The target was a bacterial lipocalin-like domain-containing protein. Its binding site combined aromatic and aliphatic side chains from strands and helices with several adjoining loops.

Target sequence: MITTTRRSLSKTLALAAAAAALGAPTLAAAADPTEILGTWRLVSYVVEVQQSGEIMPVMGAHPSGGVVFTPNGRVFFMLTADGRKPGKTDAEKAALLDTIVSYTGRAEITGDQWTTHVEAAWNPQWVGTAQTRNFKVDGDKLQVTTPWRVMPNWADKGMTRSLIMFERQK

Starting minibinder, 71 residues: GKTLEEKFEELQIKFAKKAIKLRAKHGDDEAKIDKLFKKHVKKAKKIFPNNPAMAEKAIEFMQDFDNGIDF

The two are predicted to dock like this:
């Protein structure tokens, strides 16, 4: 129940990690932070296993939903896996939470990364965290990548990352 | 010797295994989870004595893992 100290440390480390990621010298590339604005439809959600190179389509072949970045600096995610059905038992309803990612908060865009300061989420433990993602906009395509890490759902796979593809709506 | 990246990966795997086992056995006993966390914070600082940025990343990982950061 009491996790405040651990959450405070997490927020501090997240900010430091984001700054370190931008340290490599490169030729100057002007990123237009307005390119990410708008509505993006989910195309695919996969998890990549670092050791084996395995690609797991963890939301199935035809996931649904999208992400919206607003001009006033907010982000809204609603991503649902393929094949979800209404739950009738408590166990079936609980299992539906394993097939959705939905959260919102203030988005801070810095270079090829954004950080969401999560204000509301399908998983209450995400509220109050800072979630940094790498992104690349290429015309109507948005590619999003999480850091390599051991994730609770795929801990038996070792280091994994999420690779999420979106396309611009309209 | 092992690279810093390899040491960080091993720390993540070891923590994850212990945290999963402890949560499966003791569930919501936050005192036991806090003890595991403090022990592994000490390990991270000992493994990365000359790289405080890497030790801080390890601490962030442990917090994110216990918070169910899985997307």
């Amino acid at each position: 129940m009491i996790t405040t100290t651990r959450r405070s440390l997490s927020k501090t480390l997240a900010l430091a990690a984001a700054a370190a990621a931008l340290g490599a010298p490169t030729l100057a590339a002007a990123a237009d932070p307005t390119e990410i604005l708008g509505t993006w439809r989910l195309v695919s959600y996969v998890v990549e296993v670092q050791q084996s190179g395995e690609i797991m389509p963890v939301m199935g072949a035809h996931p649904s939903g999208g992400v919206v970045f607003t001009p006033n600096g907010r982000v809204f995610f609603m991503l649902t896996a393929d094949g979800r059905k209404p739950g009738k038992t408590d166990a079936e309803k609980a299992a539906l939470l394993d097939t959705i990612v939905s959260y919102t908060g203030r988005a801070e865009i810095t270079g090829d990364q954004w950080t969401t300061h999560v204000e509301a989420a399908w998983n209450p433990q995400w509220v109050g965290t800072a979630q940094t993602r790498n992104f690349k906009v290429d015309g109507d395509k948005l590619q999003v990548t999480t850091p390599w890490r051991v994730m609770p759902n795929w801990a038996d796979k070792g280091m994994t990352r999420s690779l999420i593809m979106f396309e611009r709506q309209k | 010797g092992k690279t810093l990246e390899e040491k960080f990966e091993e720390l993540q795997i070891k923590f994850a295994k212990k945290a999963i086992k402890l949560r499966a056995k003791h569930g919501d006993d936050e005192a036991k989870i806090d003890k595991l966390f403090k022990k592994h914070v000490k390990k991270a600082k000992k493994i990365f004595p000359n790289n405080p940025a890497m030790a801080e990343k390890a601490i962030e990982f442990m917090q994110d893992f216990d918070n169910g950061i899985d997307f």

All structures and binding outcomes described here came from computational prediction, and none was measured in an assay.

In the starting model, binder helices 1 and 3 lay against a target loop containing Val150, Met151, Pro152 and Met159. The binder's C-terminal tail reached target Tyr45, Val101, Trp122 and Trp126. Each variant was compared with the baseline, the best design up to that point, and all mutations were in the binder.

## Variant 1: I69V+F71L

I69V+F71L shortened two tail side chains. Binder Ile69 had touched target Trp126 and Gln131, while Phe71 had rested against target Tyr45, Val101, Trp122 and Trp126, its backbone hydrogen-bonded to Arg133 and Arg149. Weaker binding was computed for this pair, and the starting design remained the baseline. No reliable pose emerged. Loss of hydrophobic surface was a plausible cause, although neither mutation could be singled out.

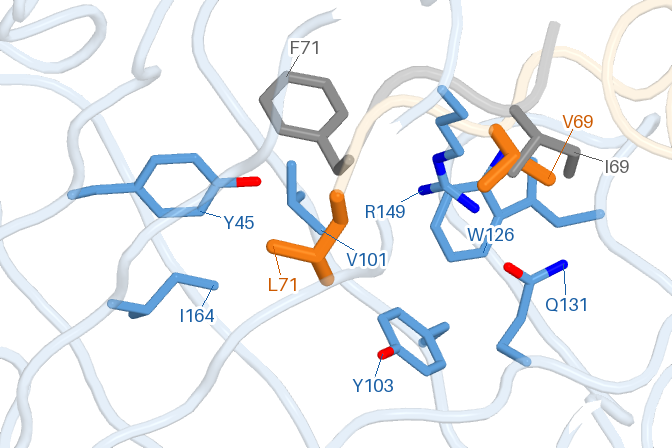
I69V+F71L is shown with old side chains in gray, new ones in orange and target residues, including Tyr45, Val101 and Trp126, in blue. The close-ups each come from a single predicted structure, whose polar contacts are dashed; the description keeps to bonds found in a majority of the models.

## Variant 2: E9A+D66H

E9A+D66H removed two acidic residues. Glu9 in binder helix 1 had touched target Met159, and the backbone of Asp66 in helix 3 had hydrogen-bonded to target Gln125. Incorporating both mutations was predicted to boost affinity greatly, and the variant became the baseline.

Ala9 still met target Met159, His66 had no stable contact, and the pose shifted. Binder Phe8, Ile13 and Phe61 gained contacts with target Met159, Gly158 and Pro147, respectively, while binder Gln12 and Phe61 left target Val150. The small alanine may have let helix 1 settle against the loop, but its effect was not separated from that of D66H.

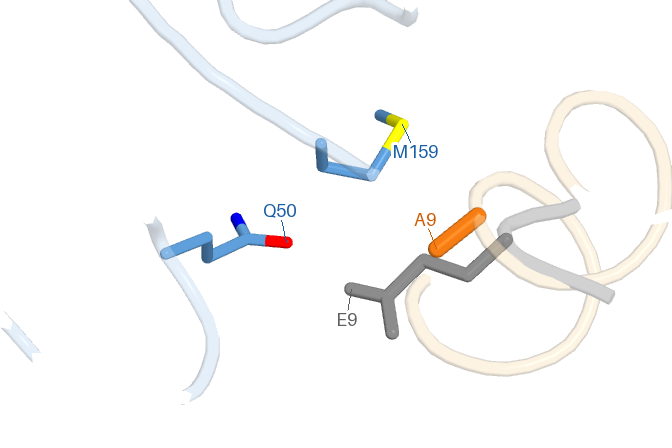
E9A is shown with target Gln50 and Met159.

## Variant 3: H66I

H66I replaced a helix 3 histidine that had no consistent partner on the target. Under this mutation, predicted affinity moved upward, and it was carried forward. Ile66 only grazed target Gln125, while binder Asp70 lost a hydrogen bond to target Asn123 and came to rest against Asn153. These small changes did not clearly explain the gain.

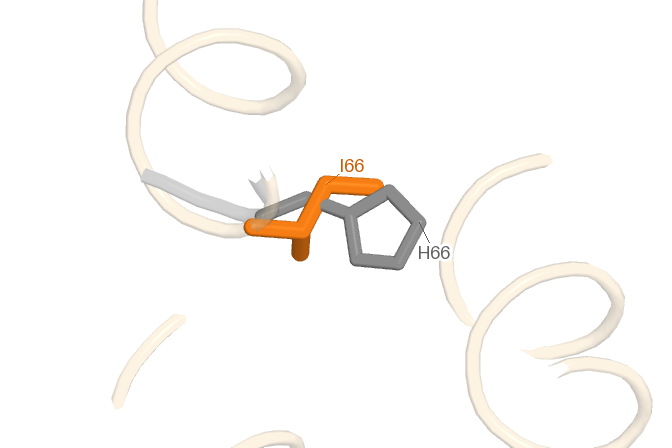
H66I is shown with no target residue near enough to be drawn.

## Variant 4: F61Q

F61Q put a polar amide in place of a helix 3 ring that had lain against target Pro147 and Arg149. The variant showed much poorer predicted binding and was set aside. It could not be placed on the target with confidence, suggesting that this particular baseline relied on the ring to seat helix 3.

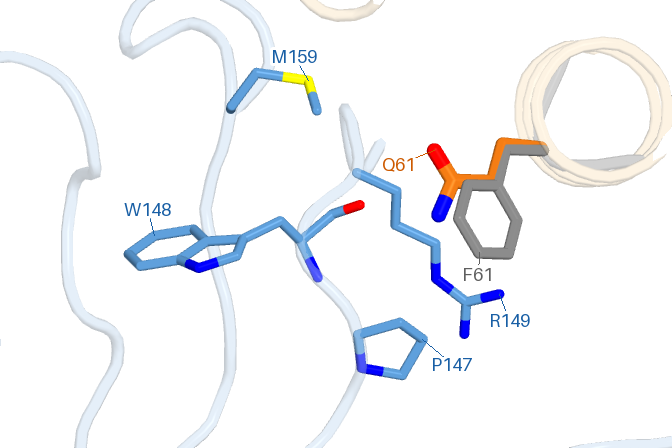
F61Q is overlaid on the earlier design's pose beside target Pro147, Trp148, Arg149 and Met159.

## Variant 5: K57E+E60K+D70S

K57E+E60K+D70S reversed two charges in helix 3 and removed one from the tail. Binder Lys57 had made no stable contact, Glu60 had brushed target Ala130, and Asp70 had touched target Pro152 and Asn153. In the prediction, this variant outperformed the baseline and replaced it.

Lys60 hydrogen-bonded to the backbone of target Ala130, and Ser70 both touched target Asn153 and bonded to its backbone. Glu57 had no lasting partner. Lysine and serine can donate hydrogen bonds where carboxylates cannot, which may account for the gain, although the individual contributions were unresolved.

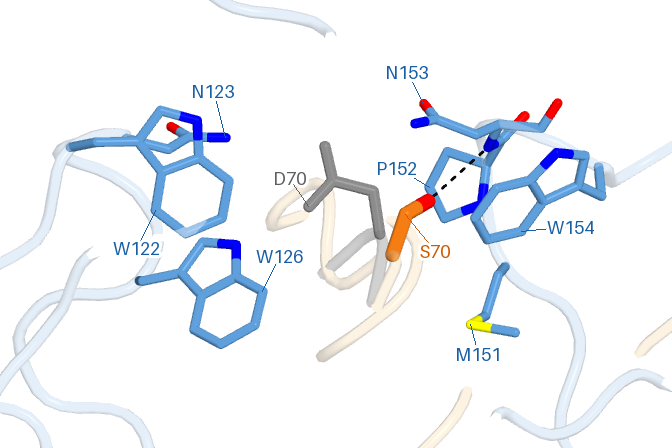
D70S is shown among target residues including Met151, Pro152, Asn153 and Trp154.

## Variant 6: F61I

F61I substituted a branched aliphatic side chain for the ring touching target Pro147 and Arg149. Computed binding was weaker, so the baseline stood. Ile61 kept the contact with target Arg149 but lost Pro147. It probably covered less of this surface and offered no side-chain hydrogen bond in return.

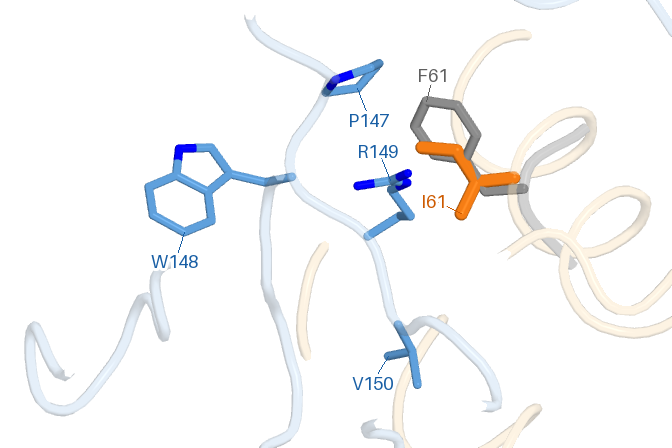
F61I is shown with target Pro147, Trp148, Arg149 and Val150.

## Variant 7: I13V+F65Y+S70M

I13V+F65Y+S70M altered both contacting helices and the tail. Binder Ile13 had touched target Gly158 and Met159, Phe65 had nestled against target Val150, Met151, Pro152 and Ala155, and Ser70 had bonded to the backbone of target Asn153. Incorporating these mutations was predicted to reduce affinity sharply, and none was kept.

The pose shifted. Val13 lost target Met159, Met70 touched target Asn153 without the hydrogen bond, and binder Phe71 lost target Trp154. Tyr65 kept the same neighbors, though its hydroxyl may have suited that nonpolar patch poorly. Several small losses could have added up.

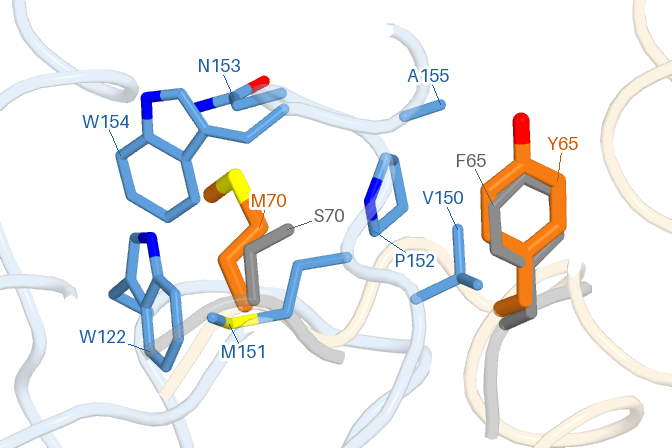
F65Y+S70M is shown with target residues including Val150, Met151, Pro152 and Asn153.

## Variant 8: F65V+I69K

F65V+I69K shrank the binder side chain covering target Val150, Met151, Pro152 and Ala155, and placed a charge where Ile69 had touched target Trp126. Under these mutations, modelled affinity moved steeply downward, and the baseline was retained. No dependable pose was obtained. Both mutations likely weakened hydrophobic contacts, in unknown proportion.

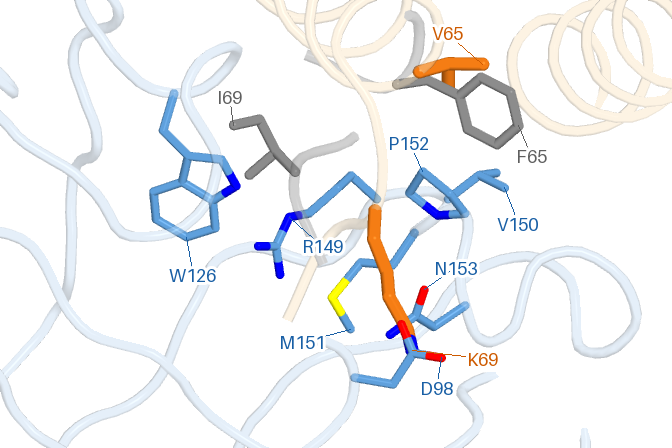
F65V+I69K is overlaid on the earlier design's pose near target Trp126, Val150, Met151 and Pro152.

## Variant 9: I69L+F71Y

I69L+F71Y changed two tail residues. Binder Ile69 had touched target Trp126, and Phe71 had sat among target Tyr45, Met59, Val101 and Trp154, its backbone bonded to Arg133 and Arg149. The variant showed essentially unchanged predicted binding and was not adopted.

Both residues preserved those contacts. Leu69 also reached target Gln125 and Thr129, and Tyr71 hydrogen-bonded to the backbone of target Asp98. Binder Gly68 and Ser70 added bonds to target Asn123 and Asn153, respectively. The extra contacts brought no evident gain, perhaps because polar groups must give up water to form new bonds.

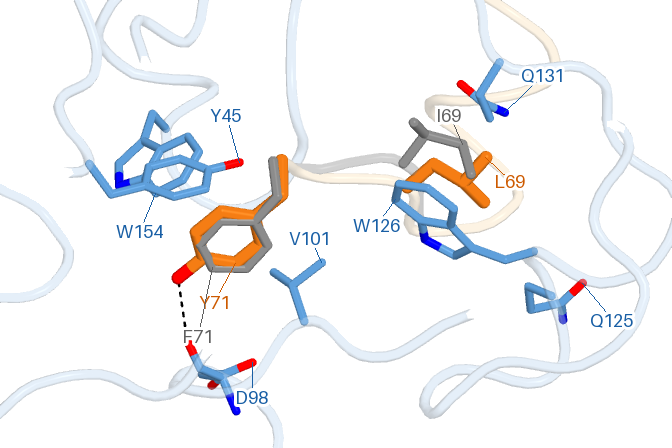
I69L+F71Y is shown with target residues including Tyr45, Asp98, Val101 and Trp126.

## Variant 10: D64P+F71E

D64P+F71E replaced binder Asp64, which had lightly touched target Thr129 and Gln131, and the terminal ring lodged among target Tyr45, Met59, Val101 and Trp154. The variant was predicted to underperform the baseline by a wide margin and was dropped. Its placement was uncertain. Proline could have distorted helix 3, and glutamate would have brought a charge into a largely hydrophobic pocket; either might have sufficed.

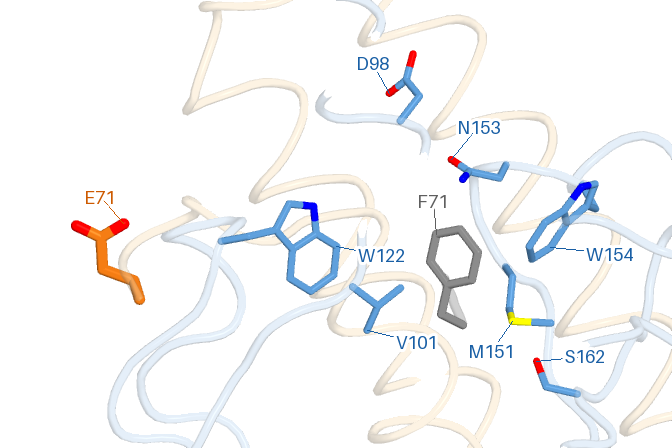
F71E is overlaid on the earlier design's pose near target Asp98, Val101, Trp122 and Trp154.

## Variant 11: F61Q

F61Q was applied to the baseline carrying K57E+E60K+D70S, in which binder Phe61 still touched target Pro147 and Arg149. Tighter binding was computed, and the mutation was carried forward. Gln61 lay against target Arg149 and hydrogen-bonded to the backbone of Trp148.

The same mutation had been strongly unfavorable in variant 4, which lacked only K57E+E60K+D70S. The bonds made by binder Lys60 and Ser70 may have steadied the complex enough for glutamine to find its partner.

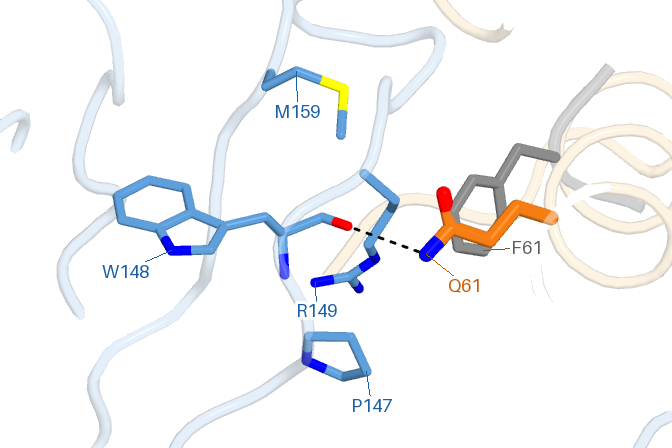
F61Q is shown with target Pro147, Trp148, Arg149 and Met159.

## Variant 12: I47T+S70M+F71P

I47T+S70M+F71P changed helix 2 and the tail. Binder Ile47 had no stable target contact, Ser70 had touched target Met151 and hydrogen-bonded to Asn153, and Phe71 had filled its pocket while bonding to target Arg133 and Arg149. Incorporating the set was predicted to reduce affinity, and the baseline stood.

Thr47 found no partner, and Met70 touched target Asn153 without hydrogen bonding. Pro71 traded the former interactions for a backbone bond to target Tyr45 and contact with Met151. New tail contacts with target Asn123 and Gln125 apparently did not offset the losses.

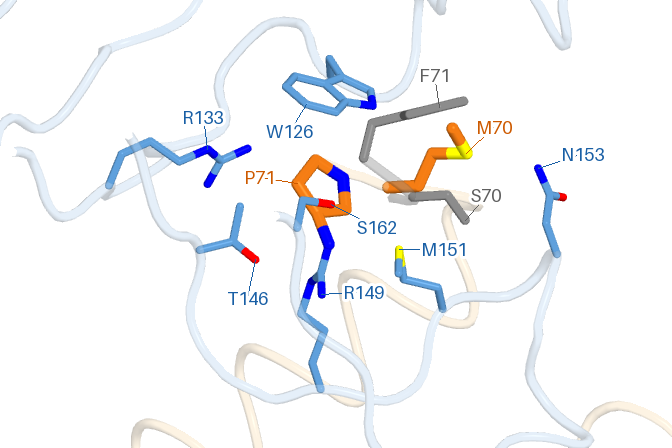
S70M+F71P is shown with target residues including Arg133, Arg149, Met151 and Asn153.

## Variant 13: F8H+K60M+F65W

Before F8H+K60M+F65W, binder Phe8 had touched target Met159, Lys60 had bonded to the backbone of target Ala130, and Phe65 had covered target Val150, Met151, Pro152 and Ala155. Under these mutations, predicted affinity moved far downward, and they were discarded.

His8 only skimmed target Met159, Met60 lost the hydrogen bond, and Trp65 retained only target Val150 and Pro152. Binder Ser70 also lost a bond to target Asn153, although Phe71 gained target Trp122. All three mutated positions gave up contact, so each may have contributed.

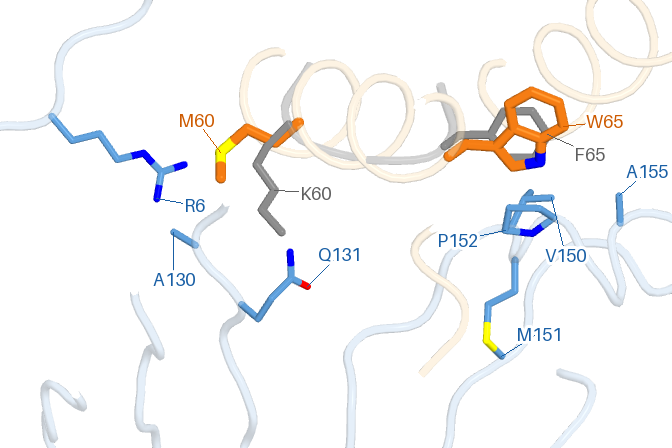
K60M+F65W is shown with target residues including Ala130, Val150, Met151 and Pro152.

## Variant 14: A16W

A16W enlarged a helix 1 residue that had rested against target Val150. The variant showed much poorer modelled binding, and alanine was retained. No trustworthy pose was found. The helix probably approached the target loop too closely here to accommodate an indole ring.

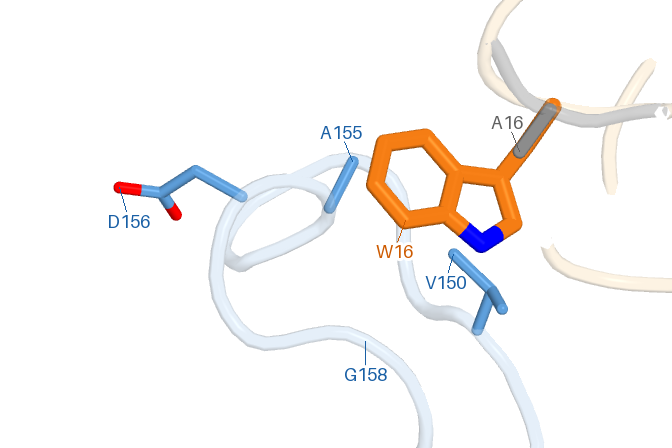
A16W is overlaid on the earlier design's pose beside target Val150, Ala155, Asp156 and Gly158.

## Variant 15: I69R

I69R introduced a long, charged side chain where binder Ile69 had touched target Trp126. The variant underperformed the baseline in the prediction and was not kept. Arg69 still met target Trp126 and binder Asn67 gained target Gln125, but binder Phe71 lost target Trp154. Arginine may have disturbed the seating of the tail compared with a compact hydrophobic residue.

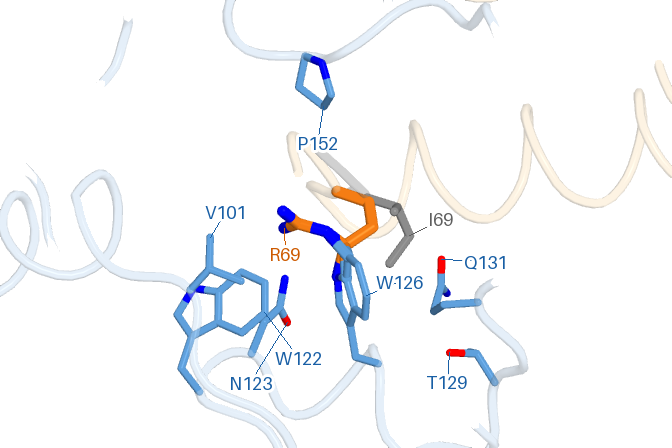
I69R is shown with target residues including Trp122, Trp126, Thr129 and Gln131.

## Final design and target preferences

Variant 11 was the best design overall. It carried E9A+K57E+E60K+F61Q+D66I+D70S relative to the start, was predicted to bind far better, and had a confidently modelled interface.

Final sequence: GKTLEEKFAELQIKFAKKAIKLRAKHGDDEAKIDKLFKKHVKKAKKIFPNNPAMAEEAIKQMQDFINGISF

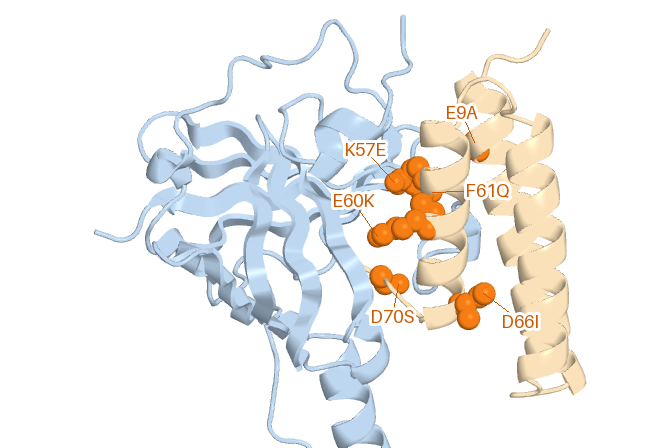
The final complex is shown with the target in pale blue, the binder in pale orange and side chains differing from the start as orange spheres.

The predictions favored a close nonpolar fit against target Val150, Gly158 and Met159, supplied by binder Phe8, Ala9, Ile13 and Ala16, with Gln12 alongside. Position 16 appeared to need a small side chain. Phenylalanine at binder position 65 suited target Val150, Met151, Pro152 and Ala155. Variants with valine, tyrosine or tryptophan there fared much worse, though each carried other mutations.

In the binder's tail, the predictions favored an aliphatic residue at position 69 against target Trp126 and an aromatic ring at position 71 among target Tyr45, Met59, Val101 and Trp154, with its backbone bonded to Arg133 and Arg149. Leucine and tyrosine were tolerated together at these positions, whereas variants with smaller or charged residues were disfavored.

Around these anchors, the predictions favored polar side chains able to reach the target backbone: binder Lys60 to target Ala130, Ser70 to target Asn153 and Gln61 to target Trp148. At binder position 61, isoleucine was disfavored, and glutamine surpassed phenylalanine only once K57E+E60K+D70S was in place.